# Point mutations in a minibinder against a Bifidobacterium ParA family protein

The target was a ParA family protein from Bifidobacterium.

Target sequence: MLKSTILVAVADIKGGVGKTTTAMLIAGCLARRGEHVTVLDADNTGGATLWDEYVRIEDDRRRKEDEANGTPHKPYKLGFDVIQTNDVILGMPDRIRERYKGWVIIDTPPSDAGTVQTALQAADVSIIPCQPSISDLSHAGKTYAAARNGIILLTRVKARTKLARDAVKQLDDLEATRFETVIHEREAIKNLYGTNQIDNRDYASVTQELIDLVKQFGIE

Starting binder sequence: MNFKELPPEEQLDKVFEIFKDFLAPYTDDEEKIREEAEFVVKGGGRIDEEQAKRRAKQFKRMYEVLGL

Predicted structure:
């Protein structure tokens, strides 16, 4: 029996690894495919919630301009909801599945190992972003060892470098499950924060891999 | 022995001993080993002995591959 709600955590115990970016871009790619998506923001330092707020502010600005120009308003929206949450709610995954249908993506805080652990336990699949360095691989490996269904995502990859090749080899030698697609380092990704322009070809490929994996395991 | 039926504190002690045995070639820092075991137990929920050994092997491989 396929689940009506697919719960995906984006998790790592290390800060600054691109958890919010990963959550929002995968949500955007899913939404563009016609999927119903909710992002649950468990990080109260501003991550996904602040991104959504900037989009709402820009939509309001455009609505006022459209009114002044006498033109119909063209909405400026993400295509999915962003809802603030916490570790108490994350500890009740059945309640989450009752309230939210389709894809639910959890963005976890960097400095709260307890909330990260609760999200890992609740999720059907956990995406673990990891940059190509020994320190980042170590933190990602620890998170992976705690996840029930973890998948490592290598991010900020500079193509054709020894560092990138070494990181891929090290992940394969760890025998950790990982996405085949890597996320390349791009200045354009930094400019997406706070906009509705959440599109990136690497994340689109990662999203396709995620969809296929969910179907293969009968989660959907 | 049935790990899943142990009180949480006793389960953690058992997982810690498994981690210590697997990691012995690489470290004797018992405080760090206990932190790693605790993280796995809290994140993984109720695990059995074979799951604890699999997690310990994952940490052992991290030491081997990453040179920690």
């Amino acid at each position: 029996m396929l689940k009506s709600t697919i719960l995906v955590a984006v998790a790592d115990i290390k800060g600054g690894v691109g958890k919010t970016t990963t959550a929002m871009l995968i949500a955007g790619c899913l939404a563009r495919r016609g999927e119903h998506v909710t992002v649950l923001d468990a990080d109260n330092t501003g991550g996904a919630t602040l991104w959504d707020e900037y989009v709402r502010i820009e939509d309001d600005r455009r609505r006022k301009e459209d009114e002044a120009n006498g033109t119909p308003h063209k909405p400026y929206k993400l295509g999915f909801d962003v809802i603030q949450t916490n570790d108490v709610i994350l500890g009740m995954p059945d309640r989450i599945r009752e309230r939210y249908k389709g894809w639910v993506i959890i963005d976890t805080p960097p400095s709260d190992a307890g909330t990260v652990q609760t999200a890992l336990q609740a999720a059907d699949v956990s995406i673990i972003p990891c940059q190509p360095s020994i320190s980042d691989l170590s933190h990602a490996g620890k998170t992976y060892a705690a996840a029930r269904n973890g998948i490592i995502l290598l991010t900020r990859v500079k193509a054709r470098t020894k560092l990138a090749r070494d990181a891929v080899k090290q992940l394969d030698d760890l025998e950790a499950t990982r996405f085949e697609t890597v996320i390349h380092e791009r200045e354009a990704i930094k400019n997406l924060y706070g906009t509705n322009q959440i599109d990136n070809r690497d994340y689109a490929s990662v999203t396709q891999e995620l969809i296929d994996l969910v179907k293969q395991f009968g989660i959907e | 022995m049935n790990f899943k039926e142990l009180p949480p504190e006793e389960q953690l002690d058992k997982v810690f001993e498994i981690f210590k045995d697997f990691l012995a070639p690489y470290t004797d820092d018992e405080e760090k080993i206990r932190e790693e075991a605790e993280f796995v137990v809290k994140g993984g929920g109720r695990i059995d002995e074979e799951q604890a050994k699999r997690r310990a092997k994952q940490f052992k491989r991290m030491y081997e591959v990453l040179g920690l």

All structures and outcomes described here are computational predictions, and none was measured in an experiment.

## Binder helix 3 and the target surface from I134 to A176

The first mutant, L66->M, altered a leucine on binder helix 3 that lay against target I134, L137, S138 and Q170. The result was a large predicted loss, and the starting design was retained. The mutant could not be placed on the target reliably, so no contacts were available to explain the loss. The site may prefer branched leucine to the longer, more flexible methionine.

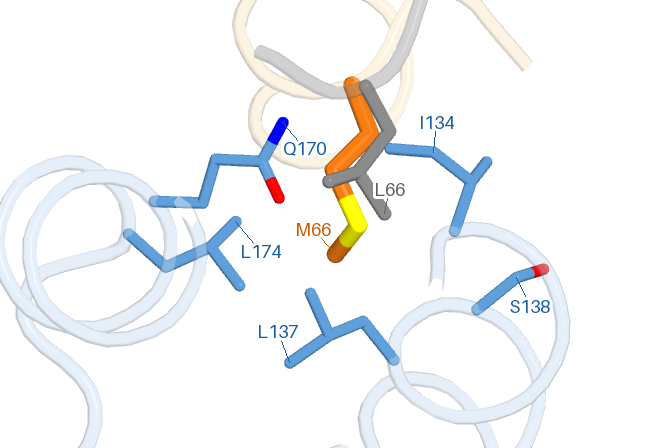
Binder mutation L66->M, with the old side chain in gray, the new one in orange and target I134, L137, S138, Q170 and L174 in blue. In every panel, a dashed line is a polar contact in that particular model; the text follows the consensus of the predictions, so the two can differ.

Q58->F replaced a helix 3 glutamine that rested on target Y144 and A145. This mutant far outperformed the starting design in silico and became the best design so far. F58 kept those contacts and also reached target G141, L174 and A176. Binder R61 gained a hydrogen bond to the target L174 backbone, while binder R55 and M62 gave up some contacts. The aromatic ring probably bridged the two neighboring target segments and buried nonpolar surface that glutamine had left uncovered.

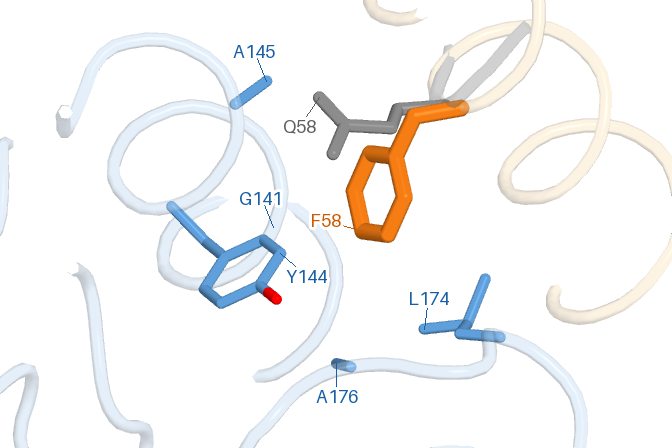
Q58->F beside target G141, Y144, A145, L174 and A176.

With F58 in place, F59->D changed the adjacent phenylalanine, which contacted target K142 and A145. It underperformed in silico and was dropped. D59 made no stable contact with the target, and binder F58 lost target A176. Although aspartate can pair with lysine, K142 apparently served better here as a packing surface, through the hydrocarbon part of its side chain.

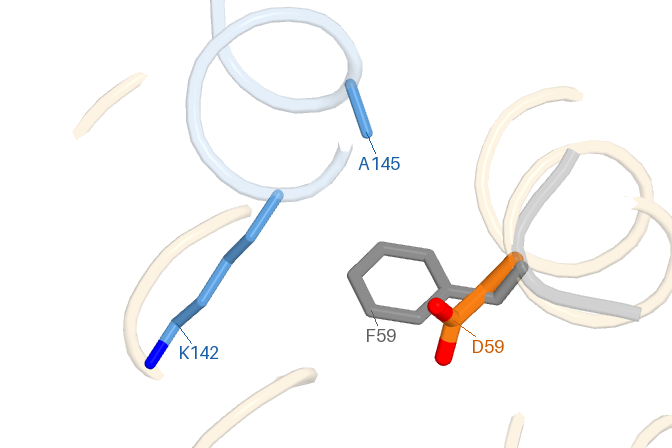
F59->D beside target K142 and A145.

R55->K exchanged a helix 3 arginine that donated a hydrogen bond to the backbone of target A145. A predicted gain followed, and K55 was carried forward with F58. Lysine made the same hydrogen bond, and binder F39 picked up a contact with target K142. The slimmer cation may have fitted more easily, but the contacts did not clearly explain the gain.

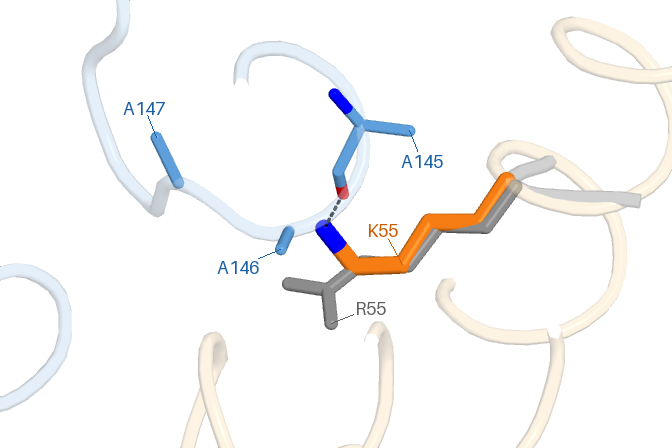
R55->K near target A145, A146 and A147.

F58->Q restored glutamine where the ring had spanned target G141, Y144, A145, L174 and A176. Against the best design so far, the predicted loss was large, and F58 stayed. Q58 touched only A145, and the hydrogen bond from binder R61 to target L174 disappeared. This reversal indicated that the ring mattered with either arginine or lysine at position 55.

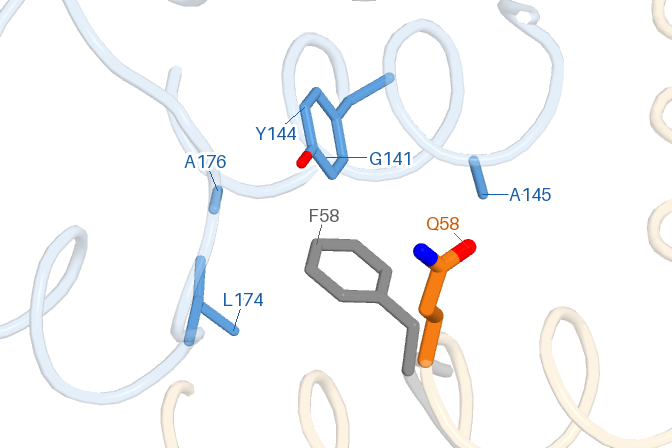
F58->Q beside target G141, Y144, A145, L174 and A176.

## Binder helices 2 and 3 around target Q117 and K142

On helix 2, F39->W enlarged a residue that sat against target I13, Q117, K142 and A146 and hydrogen-bonded to Q117 through its backbone. The prediction was essentially unchanged, so F39 was kept. W39 added target A113 and a hydrogen bond to the K142 backbone, but binder K42 and F59 lost their contacts with Q117 and K142, respectively. The new interactions may have been offset by those lost nearby.

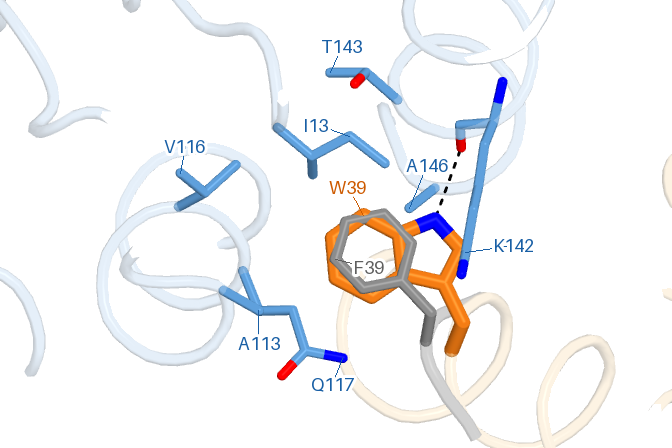
F39->W among target residues including I13, A113, Q117, K142 and A146.

F39->L put a smaller, aliphatic side chain into the same patch of target I13, Q117, K142 and A146. It performed on a par with the best design so far in silico and was not adopted. L39 retained only I13 and K142, and binder V40 lost target A145. The position seemed to accept hydrophobic residues of quite different sizes.

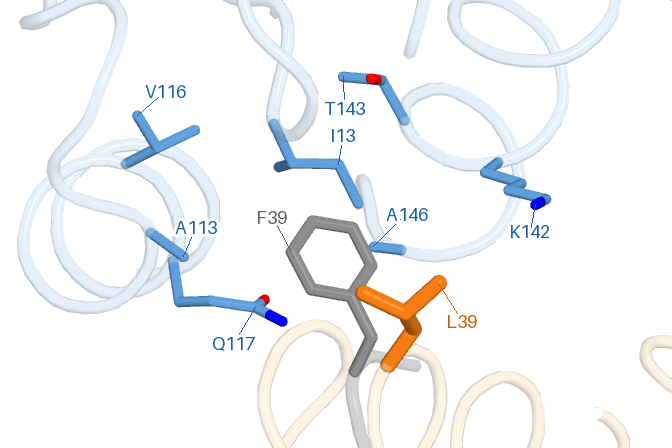
F39->L among target residues including I13, Q117, K142 and A146.

M62->Q introduced an amide on helix 3 where methionine met target S138, G141 and L174. The mutation gave a predicted loss and was discarded. Q62 still touched G141 and L174 and formed a hydrogen bond to the S138 backbone. That bond probably did not repay the cost of removing a polar group from water.

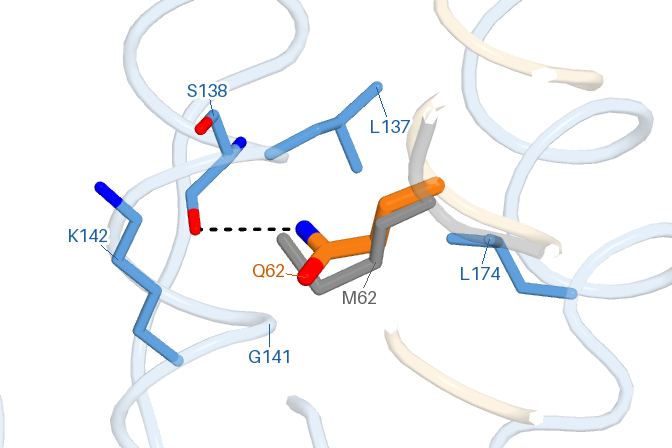
M62->Q beside target L137, S138, G141, K142 and L174.

E38->D shortened an acidic residue on helix 2 that only grazed target Q117. The effect was neutral in silico, and E38 remained. D38 was just as marginal a neighbor of Q117, consistent with a position that contributed little to the interface.

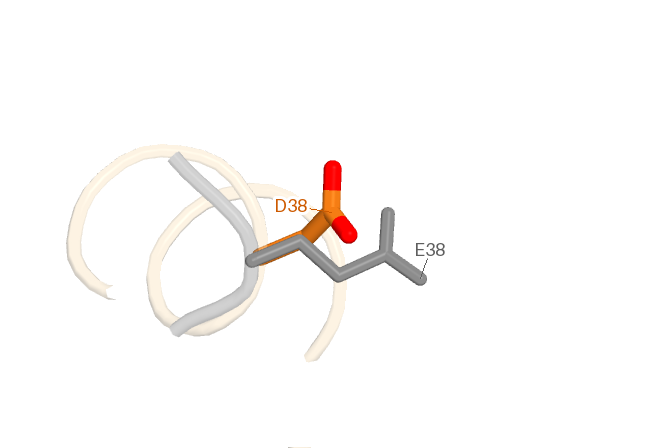
E38->D, with no target residue near enough to be drawn.

## The end of binder helix 3 and the contact face of helix 2

L66->A trimmed the leucine that covered target I134, L137, S138 and Q170. The mutant underperformed in silico and was set aside. A66 made only glancing contact with I134 and Q170. Binder L68 gained contacts with target I134, L137 and L174, but these apparently could not replace the packing of L66.

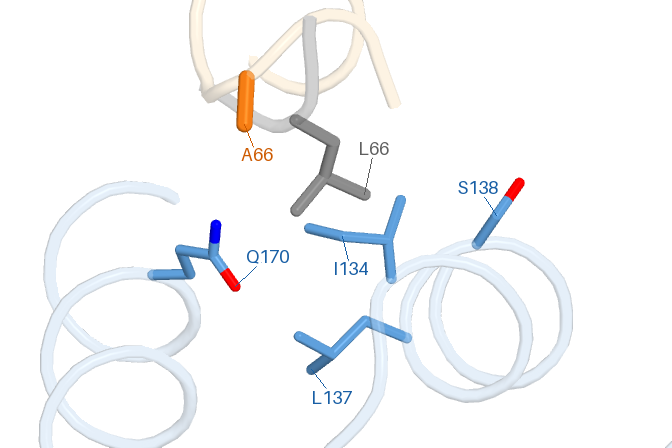
L66->A beside target I134, L137, S138 and Q170.

L66->H substituted a polar ring for the same leucine, facing target I134, L137, S138 and Q170. This too was a predicted loss, and leucine was kept. H66 scarcely reached I134 and Q170, although binder K55 gained a hydrogen bond to the target A147 backbone. Bulk alone seemed insufficient without a suitable shape and nonpolar character.

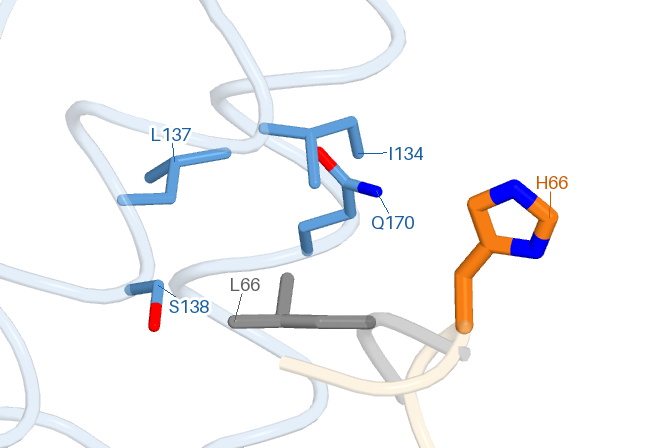
L66->H beside target I134, L137, S138 and Q170.

V40->L lengthened a helix 2 side chain that leaned on target A145. No appreciable change was predicted, and V40 stayed. L40 extended to target A146, and binder E36 formed a salt bridge with target K142, while binder F39 lost its contact with that lysine. These changes may have roughly cancelled.

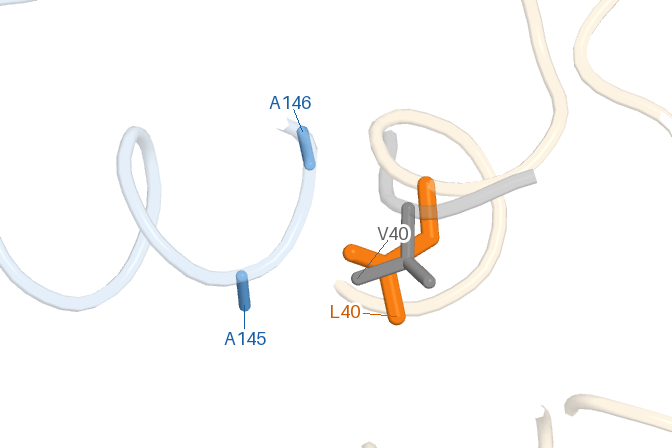
V40->L beside target A145 and A146.

L66->S placed a small hydroxyl side chain where leucine had engaged target I134, L137, S138 and Q170. In silico it underperformed the best design so far and was not retained. The S66 backbone hydrogen-bonded to Q170, and binder L68 settled against target L137 and L174. As with alanine, the likely cost was the missing hydrophobic packing at position 66.

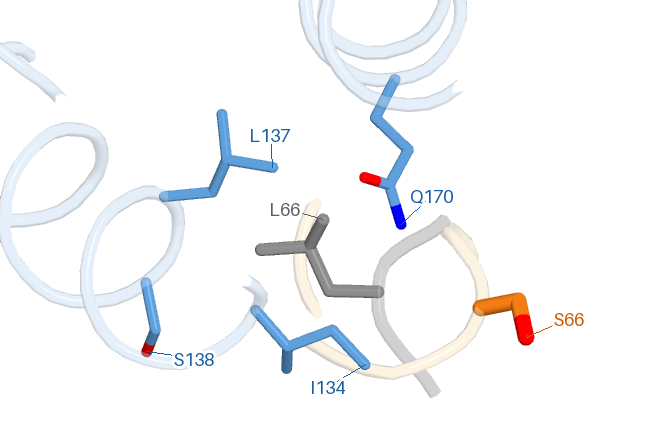
L66->S beside target I134, L137, S138 and Q170.

K42->S removed a helix 2 lysine that lay along target Q117. The mutant was level with the best design so far in silico, and K42 was left in place. S42 only brushed target Q117 and Q121, suggesting that neither the length nor the charge of the lysine was important.

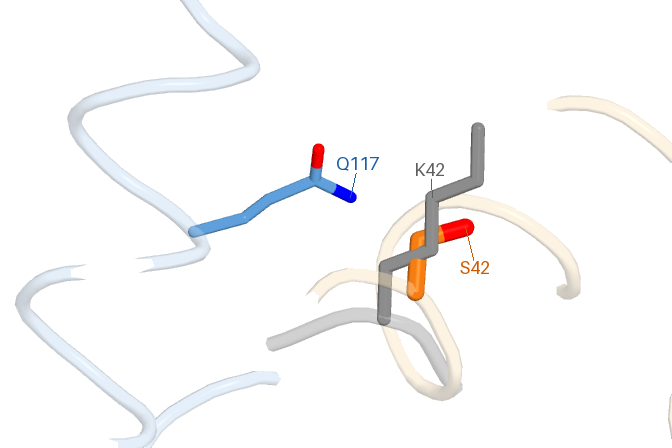
K42->S beside target Q117.

## The target surface from G141 to R148

F58->A deleted the ring that contacted target G141, Y144, A145, L174 and A176. A large predicted loss ruled the mutation out. A58 had no persistent target contact, binder V40 lost A145, and the hydrogen bond from binder R61 shifted from the backbone of target L174 to that of D173. A methyl group was presumably too short to bridge the two target segments.

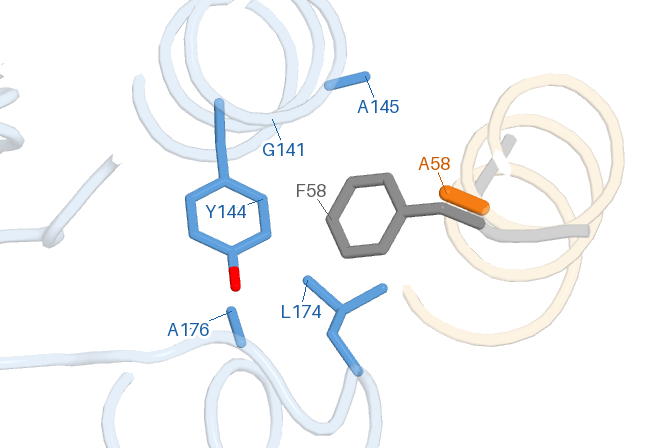
F58->A beside target G141, Y144, A145, L174 and A176.

G44->L added a side chain to a helix 2 glycine whose backbone hydrogen-bonded to that of target A146. The mutant outperformed the best design so far in silico, and L44 was carried forward with K55 and F58. In place of the hydrogen bond, L44 packed against target A146, A147 and R148. Binder K55 also gained packing on target A145, while F58 lost target A176. The leucine probably helped by covering surface that glycine could not reach.

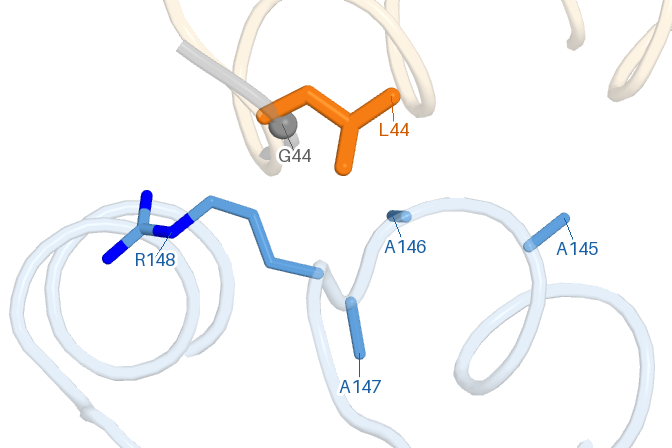
G44->L beside target A145, A146, A147 and R148.

F58->V exchanged the ring, now touching target G141, Y144, A145 and L174, for a small branched side chain. The outcome was a predicted loss, so F58 was retained. V58 held Y144 and A145 but not G141 or L174, and binder K55 lost its hydrogen bond to A145. Hydrophobicity without the reach of phenylalanine appeared inadequate, and valine's low helix propensity may have contributed.

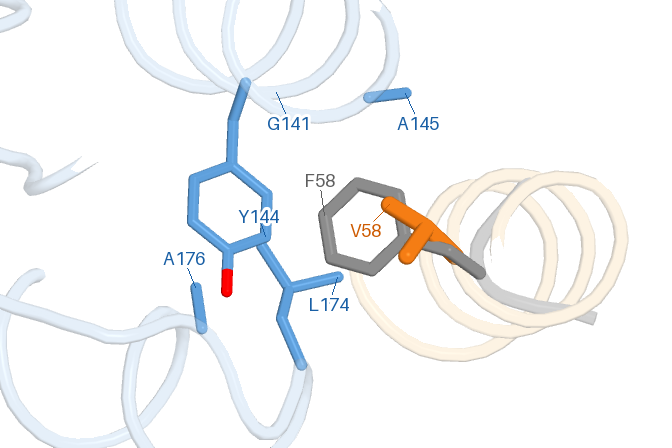
F58->V beside target G141, Y144, A145, L174 and A176.

## The interface as a whole

The best design overall carried G44->L + R55->K + Q58->F. It far outperformed the starting design in silico, and its interface was predicted with confidence.

Final binder sequence: MNFKELPPEEQLDKVFEIFKDFLAPYTDDEEKIREEAEFVVKGLGRIDEEQAKRKAKFFKRMYEVLGL

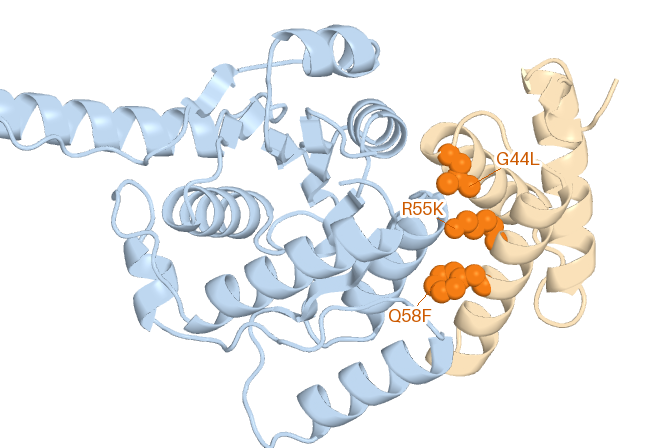
The final complex, with the target in pale blue, the binder in pale orange and the side chains that differ from the start as orange spheres.

The predictions favored a hydrophobic face on binder helix 3, made of F58, F59, M62 and L66. Position 58 did best with an aromatic ring that reached from target Y144 and A145 across to L174. Position 66 preferred leucine, against target L137, S138 and Q170, to every alternative tried. Beside this core, leucine was favored over glycine at 44, where it covered target A146 to R148, and lysine over arginine at 55, where it hydrogen-bonded to the target A145 backbone.

Binder position 39 accepted phenylalanine, tryptophan or leucine, and the substitutions tried at 38, 40 and 42 made little difference. The changes to avoid, according to the predictions, were smaller or polar residues at 58 and 66, methionine at 66, aspartate at 59 and glutamine at 62, even where the replacement brought a new hydrogen bond.